# Reshaping a minibinder's interface with ParM

The target was the chromosome segregation protein ParM from Enterobacterales, possibly just one domain of it: MYVTQYSAECMLFIWYMIKRMRKMSGNGTKHRMSAVQRTILLSMYLLEKKLKEPIAISDLRRIINTNRASLEEPLLERGNFAVSCKTLNERGYLTKYRDKRTLKVAYRLTEAGKVDGKVLSDIYLKSLEEE

The starting design was an 84-residue minibinder: EYVLSRSDDGFRNWVAESVYVHLQKFIGEEDAARIAEALMNKASKEEMRRLFEEAISRVKSPRLREEAREVLNFVLAFIDLMAQ

Three parts of the binder met the site. Its N-terminal loop ran along target P54 and A56, its first helix faced target M11, L12, R62 and I63, and its fourth helix lay across target W15, K19, T66 and S70. All structures and outcomes here were computed rather than measured.

Each round made one or more replacements in the reference, the best design up to that point, and was compared with it. Residues belong to the binder unless marked as the target's.

## The first helix and the N-terminal loop

Round 1 tried E17M, and what it did to predicted binding was reduce it sharply. E17, in the first helix, had only grazed target A8, yet the variant could not be placed reliably on ParM. So faint a contact does not explain why trading a charge for a hydrophobic side chain cost so much.

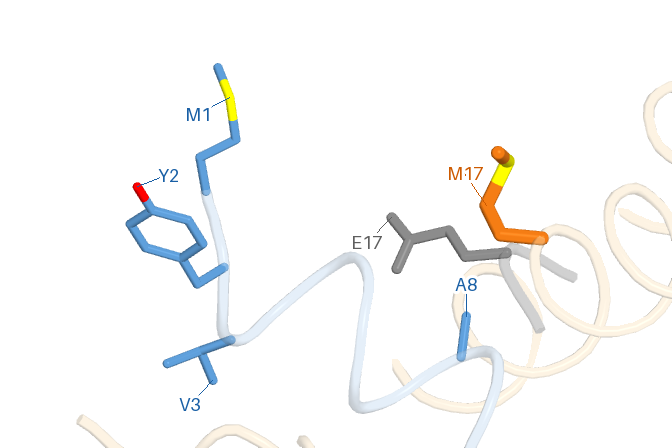
E17M near target M1, Y2, V3 and A8, with the old side chain gray, the new one orange and target residues blue. Dashes in these pictures mark polar contacts in a single prediction; some don't hold up in repeat predictions, and the text doesn't count them.

Were round 2's E1Y/V3W/F78Q adopted, the target was expected to be held far more weakly. In the loop, E1 had made little contact, but V3 had nestled against target A56, D99 and A106. F78, in the fourth helix, had rested on target T66. No dependable complex emerged, perhaps because tryptophan crowded the loop or glutamine removed a useful aromatic surface.

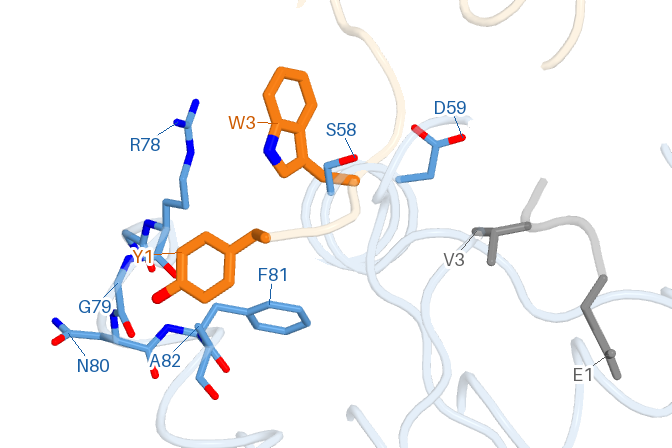
V3W and E1Y laid onto the reference pose, near target S58, D59, R78 and F81.

In round 3, V3A/V21E/N73S was predicted to reduce affinity greatly. V21 had brushed target A8 and E9, and N73 had brushed target S70. Alanine may have lost V3's packing, while a glutamate at 21 could have been repelled by target E9, but the variant's position was too uncertain to tell.

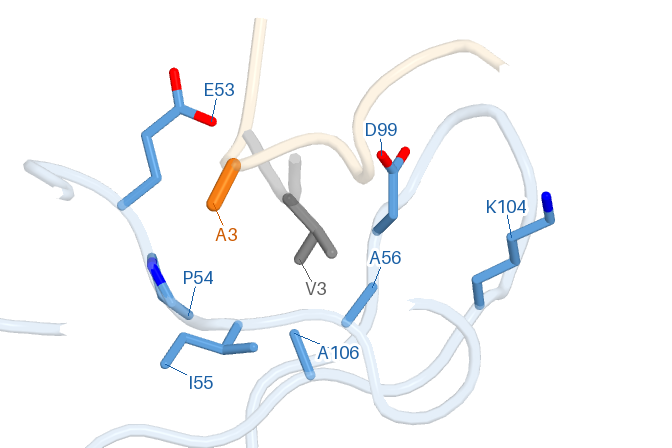
V3A among target P54, A56, D99 and A106.

Round 4 brought Y2L, and the modelled binder now bound less readily. Y2 had leaned on target E53, whereas the leucine variant found no clear seat. That suggested a flat ring suited this loop position better than a branched chain. The starting design remained the reference.

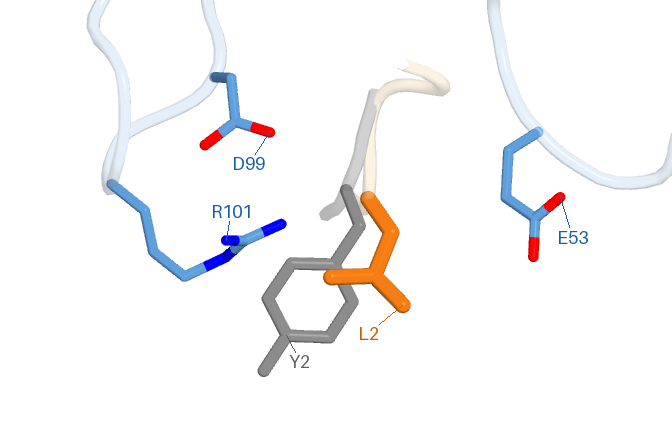
Y2L beside target E53, D99 and R101.

With Y2F/R6L in round 5, the computed association seemed to improve. F2 kept a ring, though it only skimmed target E53, P54 and D99. The backbone at position 6 retained its hydrogen bond to target D59 and added one to target R62, while S18 lost its bond to the backbone of target L12. Removing a positive charge near target R62 may have helped, but neither replacement was tested alone. Both went into the new reference.

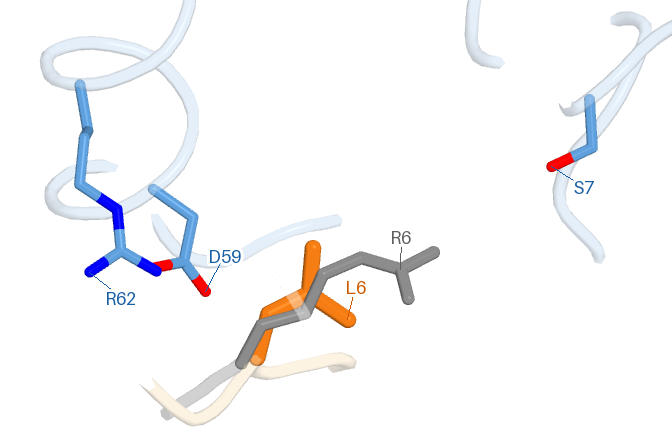
R6L beside target S7, D59 and R62.

## The two helical faces and the adjoining loop

What round 6's E17S/S61D/F74Y did to predicted binding was weaken it severely, leaving no trustworthy arrangement. In the reference, E17 lay against target M1, V3 and A8, and the loop residue S61 had no steady partner. F74, in the fourth helix, sat among target M11, L12, W15, T66 and S70. Tyrosine's hydroxyl may have fitted poorly in that largely hydrophobic hollow, although losing E17 was also a plausible cause.

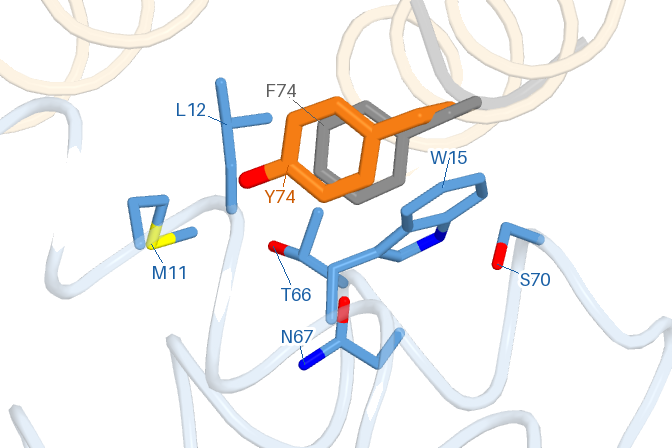
F74Y among target M11, L12, W15, T66 and S70.

Had round 7's V3H/S5Y been kept, the target would have been held more weakly, according to the prediction. H3 preserved most of valine's packing and hydrogen-bonded to target D99, and Y5 made a backbone hydrogen bond to target D59. However, both positions let go of target K104, and L4 came away from target L51. The new contacts apparently did not repay those losses.

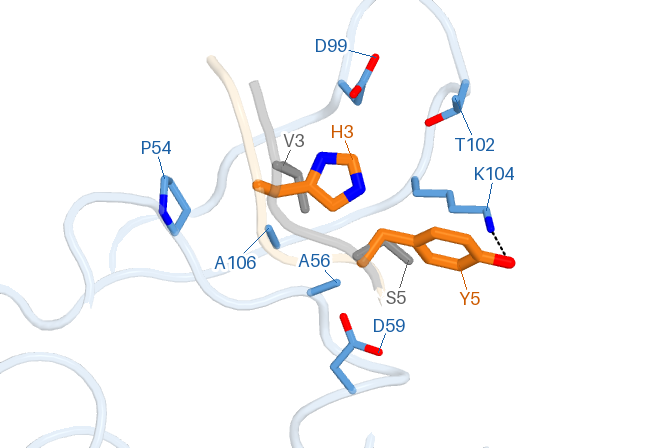
V3H and S5Y near target A56, D59, D99, K104 and A106.

Round 8's E17W/V19F/E70Y was predicted to lower affinity by a wide margin. It put bulky rings where E17 had met the target's N-terminal stretch and V19 had met target L12. It also removed the charge behind E70's salt bridge to target K19. Crowding or the lost charge pair could have been responsible, but there was no reliable structure to check.

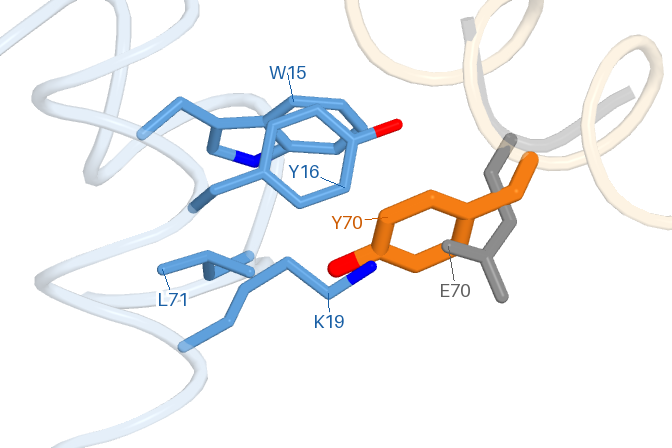
E70Y laid onto the reference pose, near target W15, Y16, K19 and L71.

Round 9 introduced V3L/L6Y, and the binder was now computed to bind far less readily. V3 had fitted among target A56, D99, K104 and A106, while L6's backbone bonded to target D59 and R62. Two larger side chains may have pushed the loop out of place, and the binder had no well-defined position.

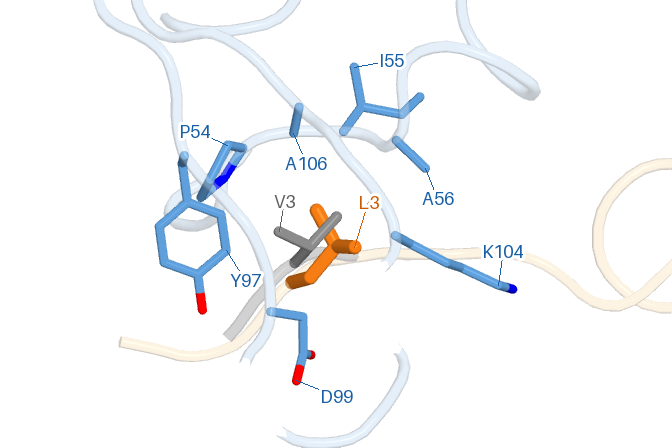
V3L among target A56, D99, K104 and A106.

With L6E/V19M/E67F in round 10, the modelled association seemed to deteriorate badly. V19 had touched target L12, and E67, in the fourth helix, had just reached target Y16. A glutamate at 6 would sit near target D59, so repulsion was one possible cause, though the variant gave no credible complex to inspect.

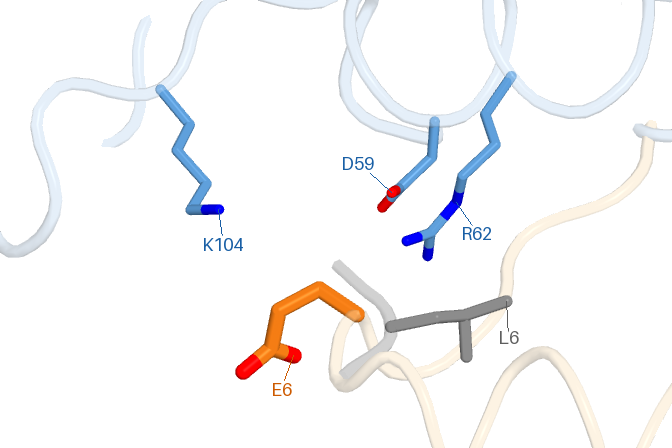
L6E laid onto the reference pose, near target D59, R62 and K104.

The effect of round 11's L6M/F74P on predicted binding was a steep reduction, with no settled placement. Methionine was a fairly conservative change in the loop. Proline, however, removed the ring lying against target M11, L12 and W15, and it lacks the backbone NH that a helix uses for hydrogen bonding. That made F74P the likelier culprit.

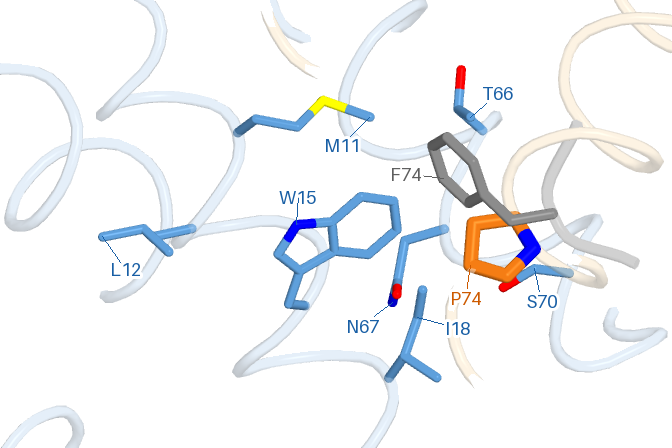
F74P among target M11, L12, W15 and T66.

Were round 12's V3P/S5G/W14Y adopted, the target was expected to be held more tightly. In the first helix, Y14 kept tryptophan's contacts with target S7 and I63, exchanged target C10 and L47 for T4, Y6 and M11, and added a hydrogen bond to the backbone of target M11. Farther off, L81 reached target L75.

The loop, meanwhile, loosened. P3 rested only on target P54, G5 gave up serine's bond to target K104, and L4 lost both its backbone pairing with target P54 and A56 and its contact with target L51. Better seating of the helices may have outweighed these losses, but the credit belonged to the trio, which became part of the reference.

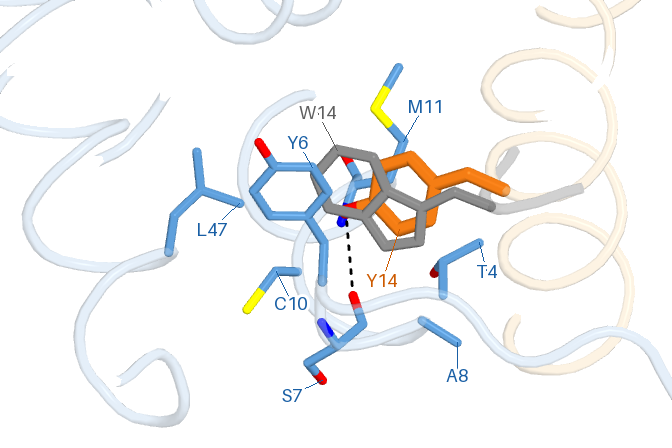
W14Y among target T4, Y6, S7, C10, M11 and L47.

## The aromatic residues of the first helix

In round 13, F11E/Y14D/E67W was predicted to cut affinity drastically. F11 had lain against target R62 and I63, Y14 had spanned the patch around target M11, and E67 had hydrogen-bonded to target Y16. The variant could not be positioned with any certainty. Carboxylates are costly to pull out of water, so they were probably poor substitutes for two rings covering hydrophobic surface.

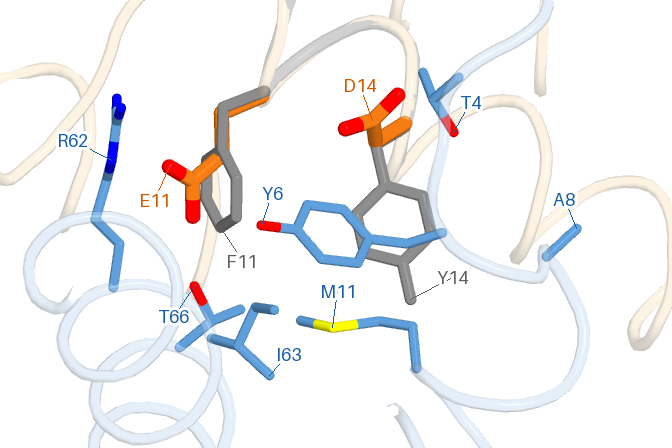
Y14D and F11E laid onto the reference pose, near target Y6, M11, R62 and I63.

Round 14 made F11T/E17I, and the modelled binder now bound much less readily, with no clear bound form. Threonine was probably too short to cover target R62 and I63 as F11 had. Yet E17, which had rested on target A8, changed too, and round 1 had shown that replacing it could be costly by itself.

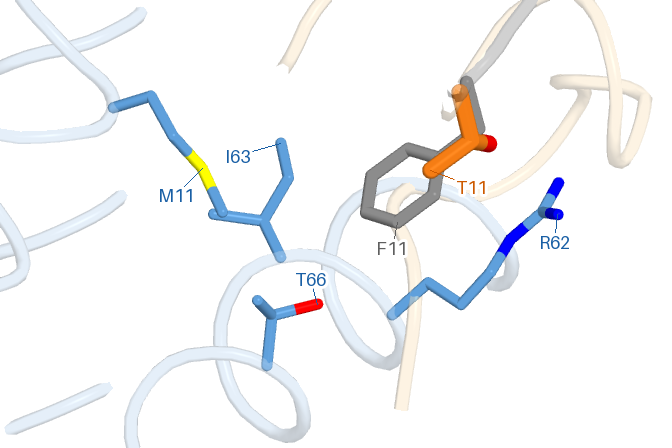
F11T laid onto the reference pose, near target M11, R62, I63 and T66.

## Along the fourth helix

With E1Q/N73Q/A77G in round 15, the computed association seemed to improve. N73 had lacked a steady partner, whereas Q73, one carbon longer, lay against target W15 and hydrogen-bonded with target S70. G77 kept only a trace of alanine's contact with target A69 and S70, and position 1 still just brushed target E53. F74 gained a backbone hydrogen bond to target S70, and L81 met target N65. Glutamine's reach and glycine's small size may together have let the helix settle closer. All three replacements were carried forward.

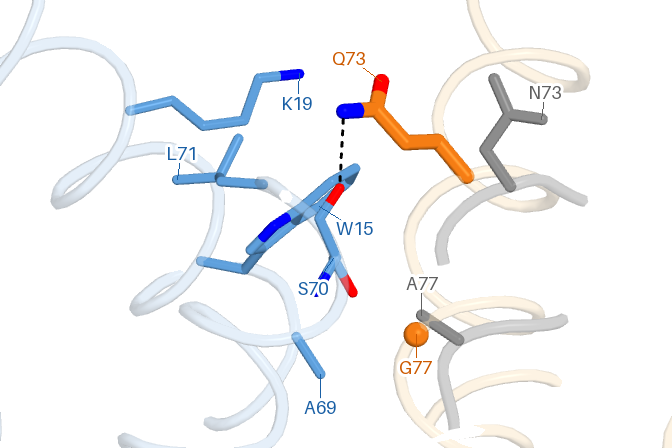
N73Q and A77G near target W15, K19, A69 and S70.

What L81N did to predicted binding in round 16 was reduce it. Leucine had covered target N65, T66 and L75, and asparagine kept only the first of these. Since nothing else was replaced, this suggested that the site favored a larger, nonpolar side chain.

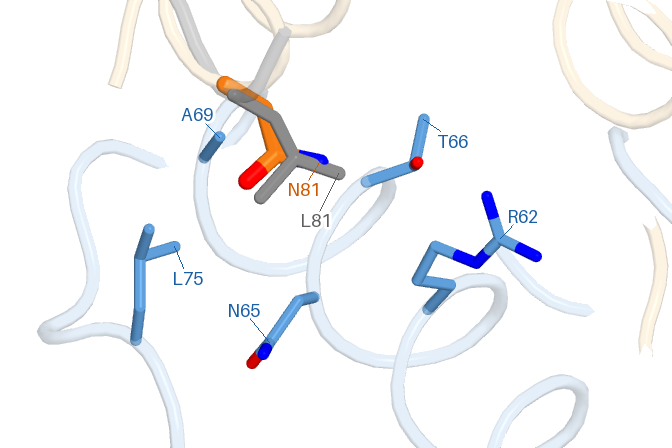
L81N beside target N65, T66 and L75.

Had round 17's G5S/L81N been kept, the predicted hold on the target would again have been weaker. N81 hydrogen-bonded to target T66 this time but still missed target L75. S5, like glycine, made only glancing contacts. Elsewhere, P3 reached target A106 and new hydrogen bonds formed to target Y2 and Q5, while V21 left target A8. These gains apparently could not make up for the missing leucine.

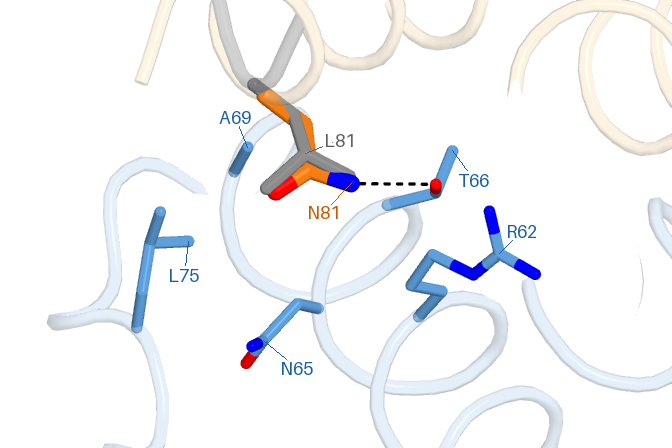
L81N with target R62, N65, T66, A69 and L75.

Round 18's L6F/E70L/F74L was predicted to reduce affinity heavily, and the complex became uncertain. L6 had fitted against target Y6 and D59, E70 had paired with target K19, and F74 had filled the hollow by target W15. Leucine could supply neither E70's charge nor F74's broad ring, so hydrophobicity alone may not have sufficed, though the three effects were not separated.

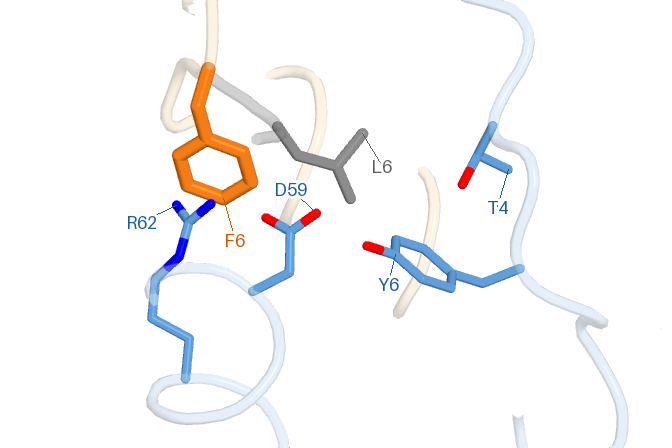
L6F laid onto the reference pose, near target T4, Y6, D59 and R62.

Round 19 introduced L64H, and the binder was now computed to bind more readily. Neither side chain at this fourth-helix position made steady contact with ParM, although nearby E67 regained a hydrogen bond to target Y16. The benefit may have been indirect, as position 64's own contacts did not explain it. L64H was kept.

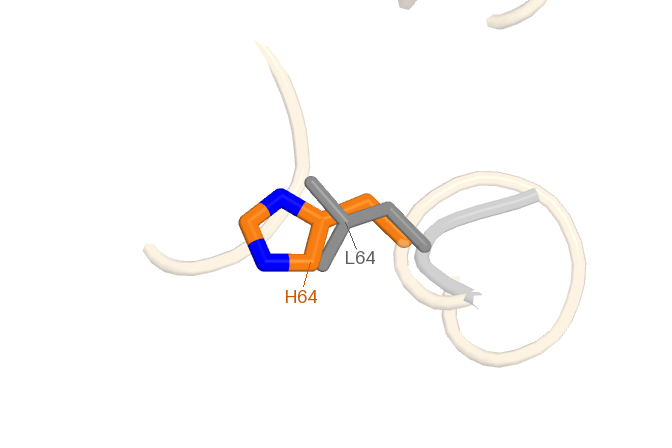
L64H, with no target residue close enough to be drawn.

## The interface as a whole

The best design overall carried E1Q/Y2F/V3P/S5G/R6L/W14Y/L64H/N73Q/A77G and was predicted to bind far better than the start, through a confidently modelled interface.

Its sequence was: QFPLGLSDDGFRNYVAESVYVHLQKFIGEEDAARIAEALMNKASKEEMRRLFEEAISRVKSPRHREEAREVLQFVLGFIDLMAQ

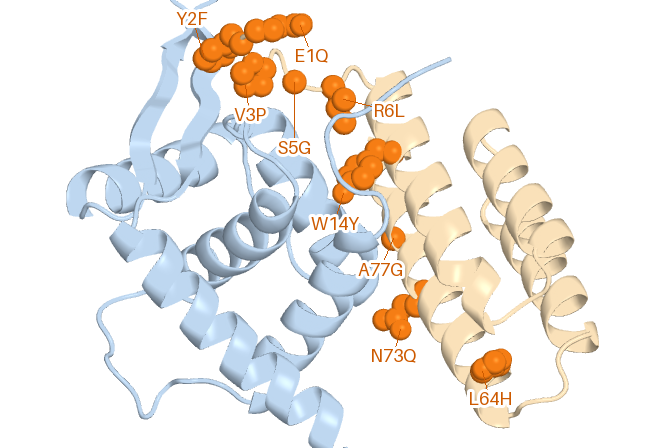
The whole final complex, with the target pale blue, the binder pale orange and side chains that differ from the start as orange spheres.

The predictions favored an aromatic core over the target's helices: F11 against target M11, R62 and I63, Y14 across target Y6, S7 and M11, and F74 among target M11, L12 and W15. Beside it, F78 covered target T66, and leucine suited position 81 better than asparagine. Polar partners ringed this core, with salt bridges from D8 to target R62 and from E70 to target K19, and hydrogen bonds from H22 and E67 to target Y16 and from Q73 to the backbone of target S70.

In the loop, the favored combination had a ring at 2, which ended up against the target's strands around Y97 and V105, along with proline at 3, glycine at 5 and leucine at 6. The clearest changes to avoid, each tested alone, were E17M, Y2L and L81N. More tentatively, because they came in groups, the predictions also argued against side chains larger than valine at 3, small or acidic ones at 11 and 14, loss of the charge at 70, and replacement of the phenylalanine at 74.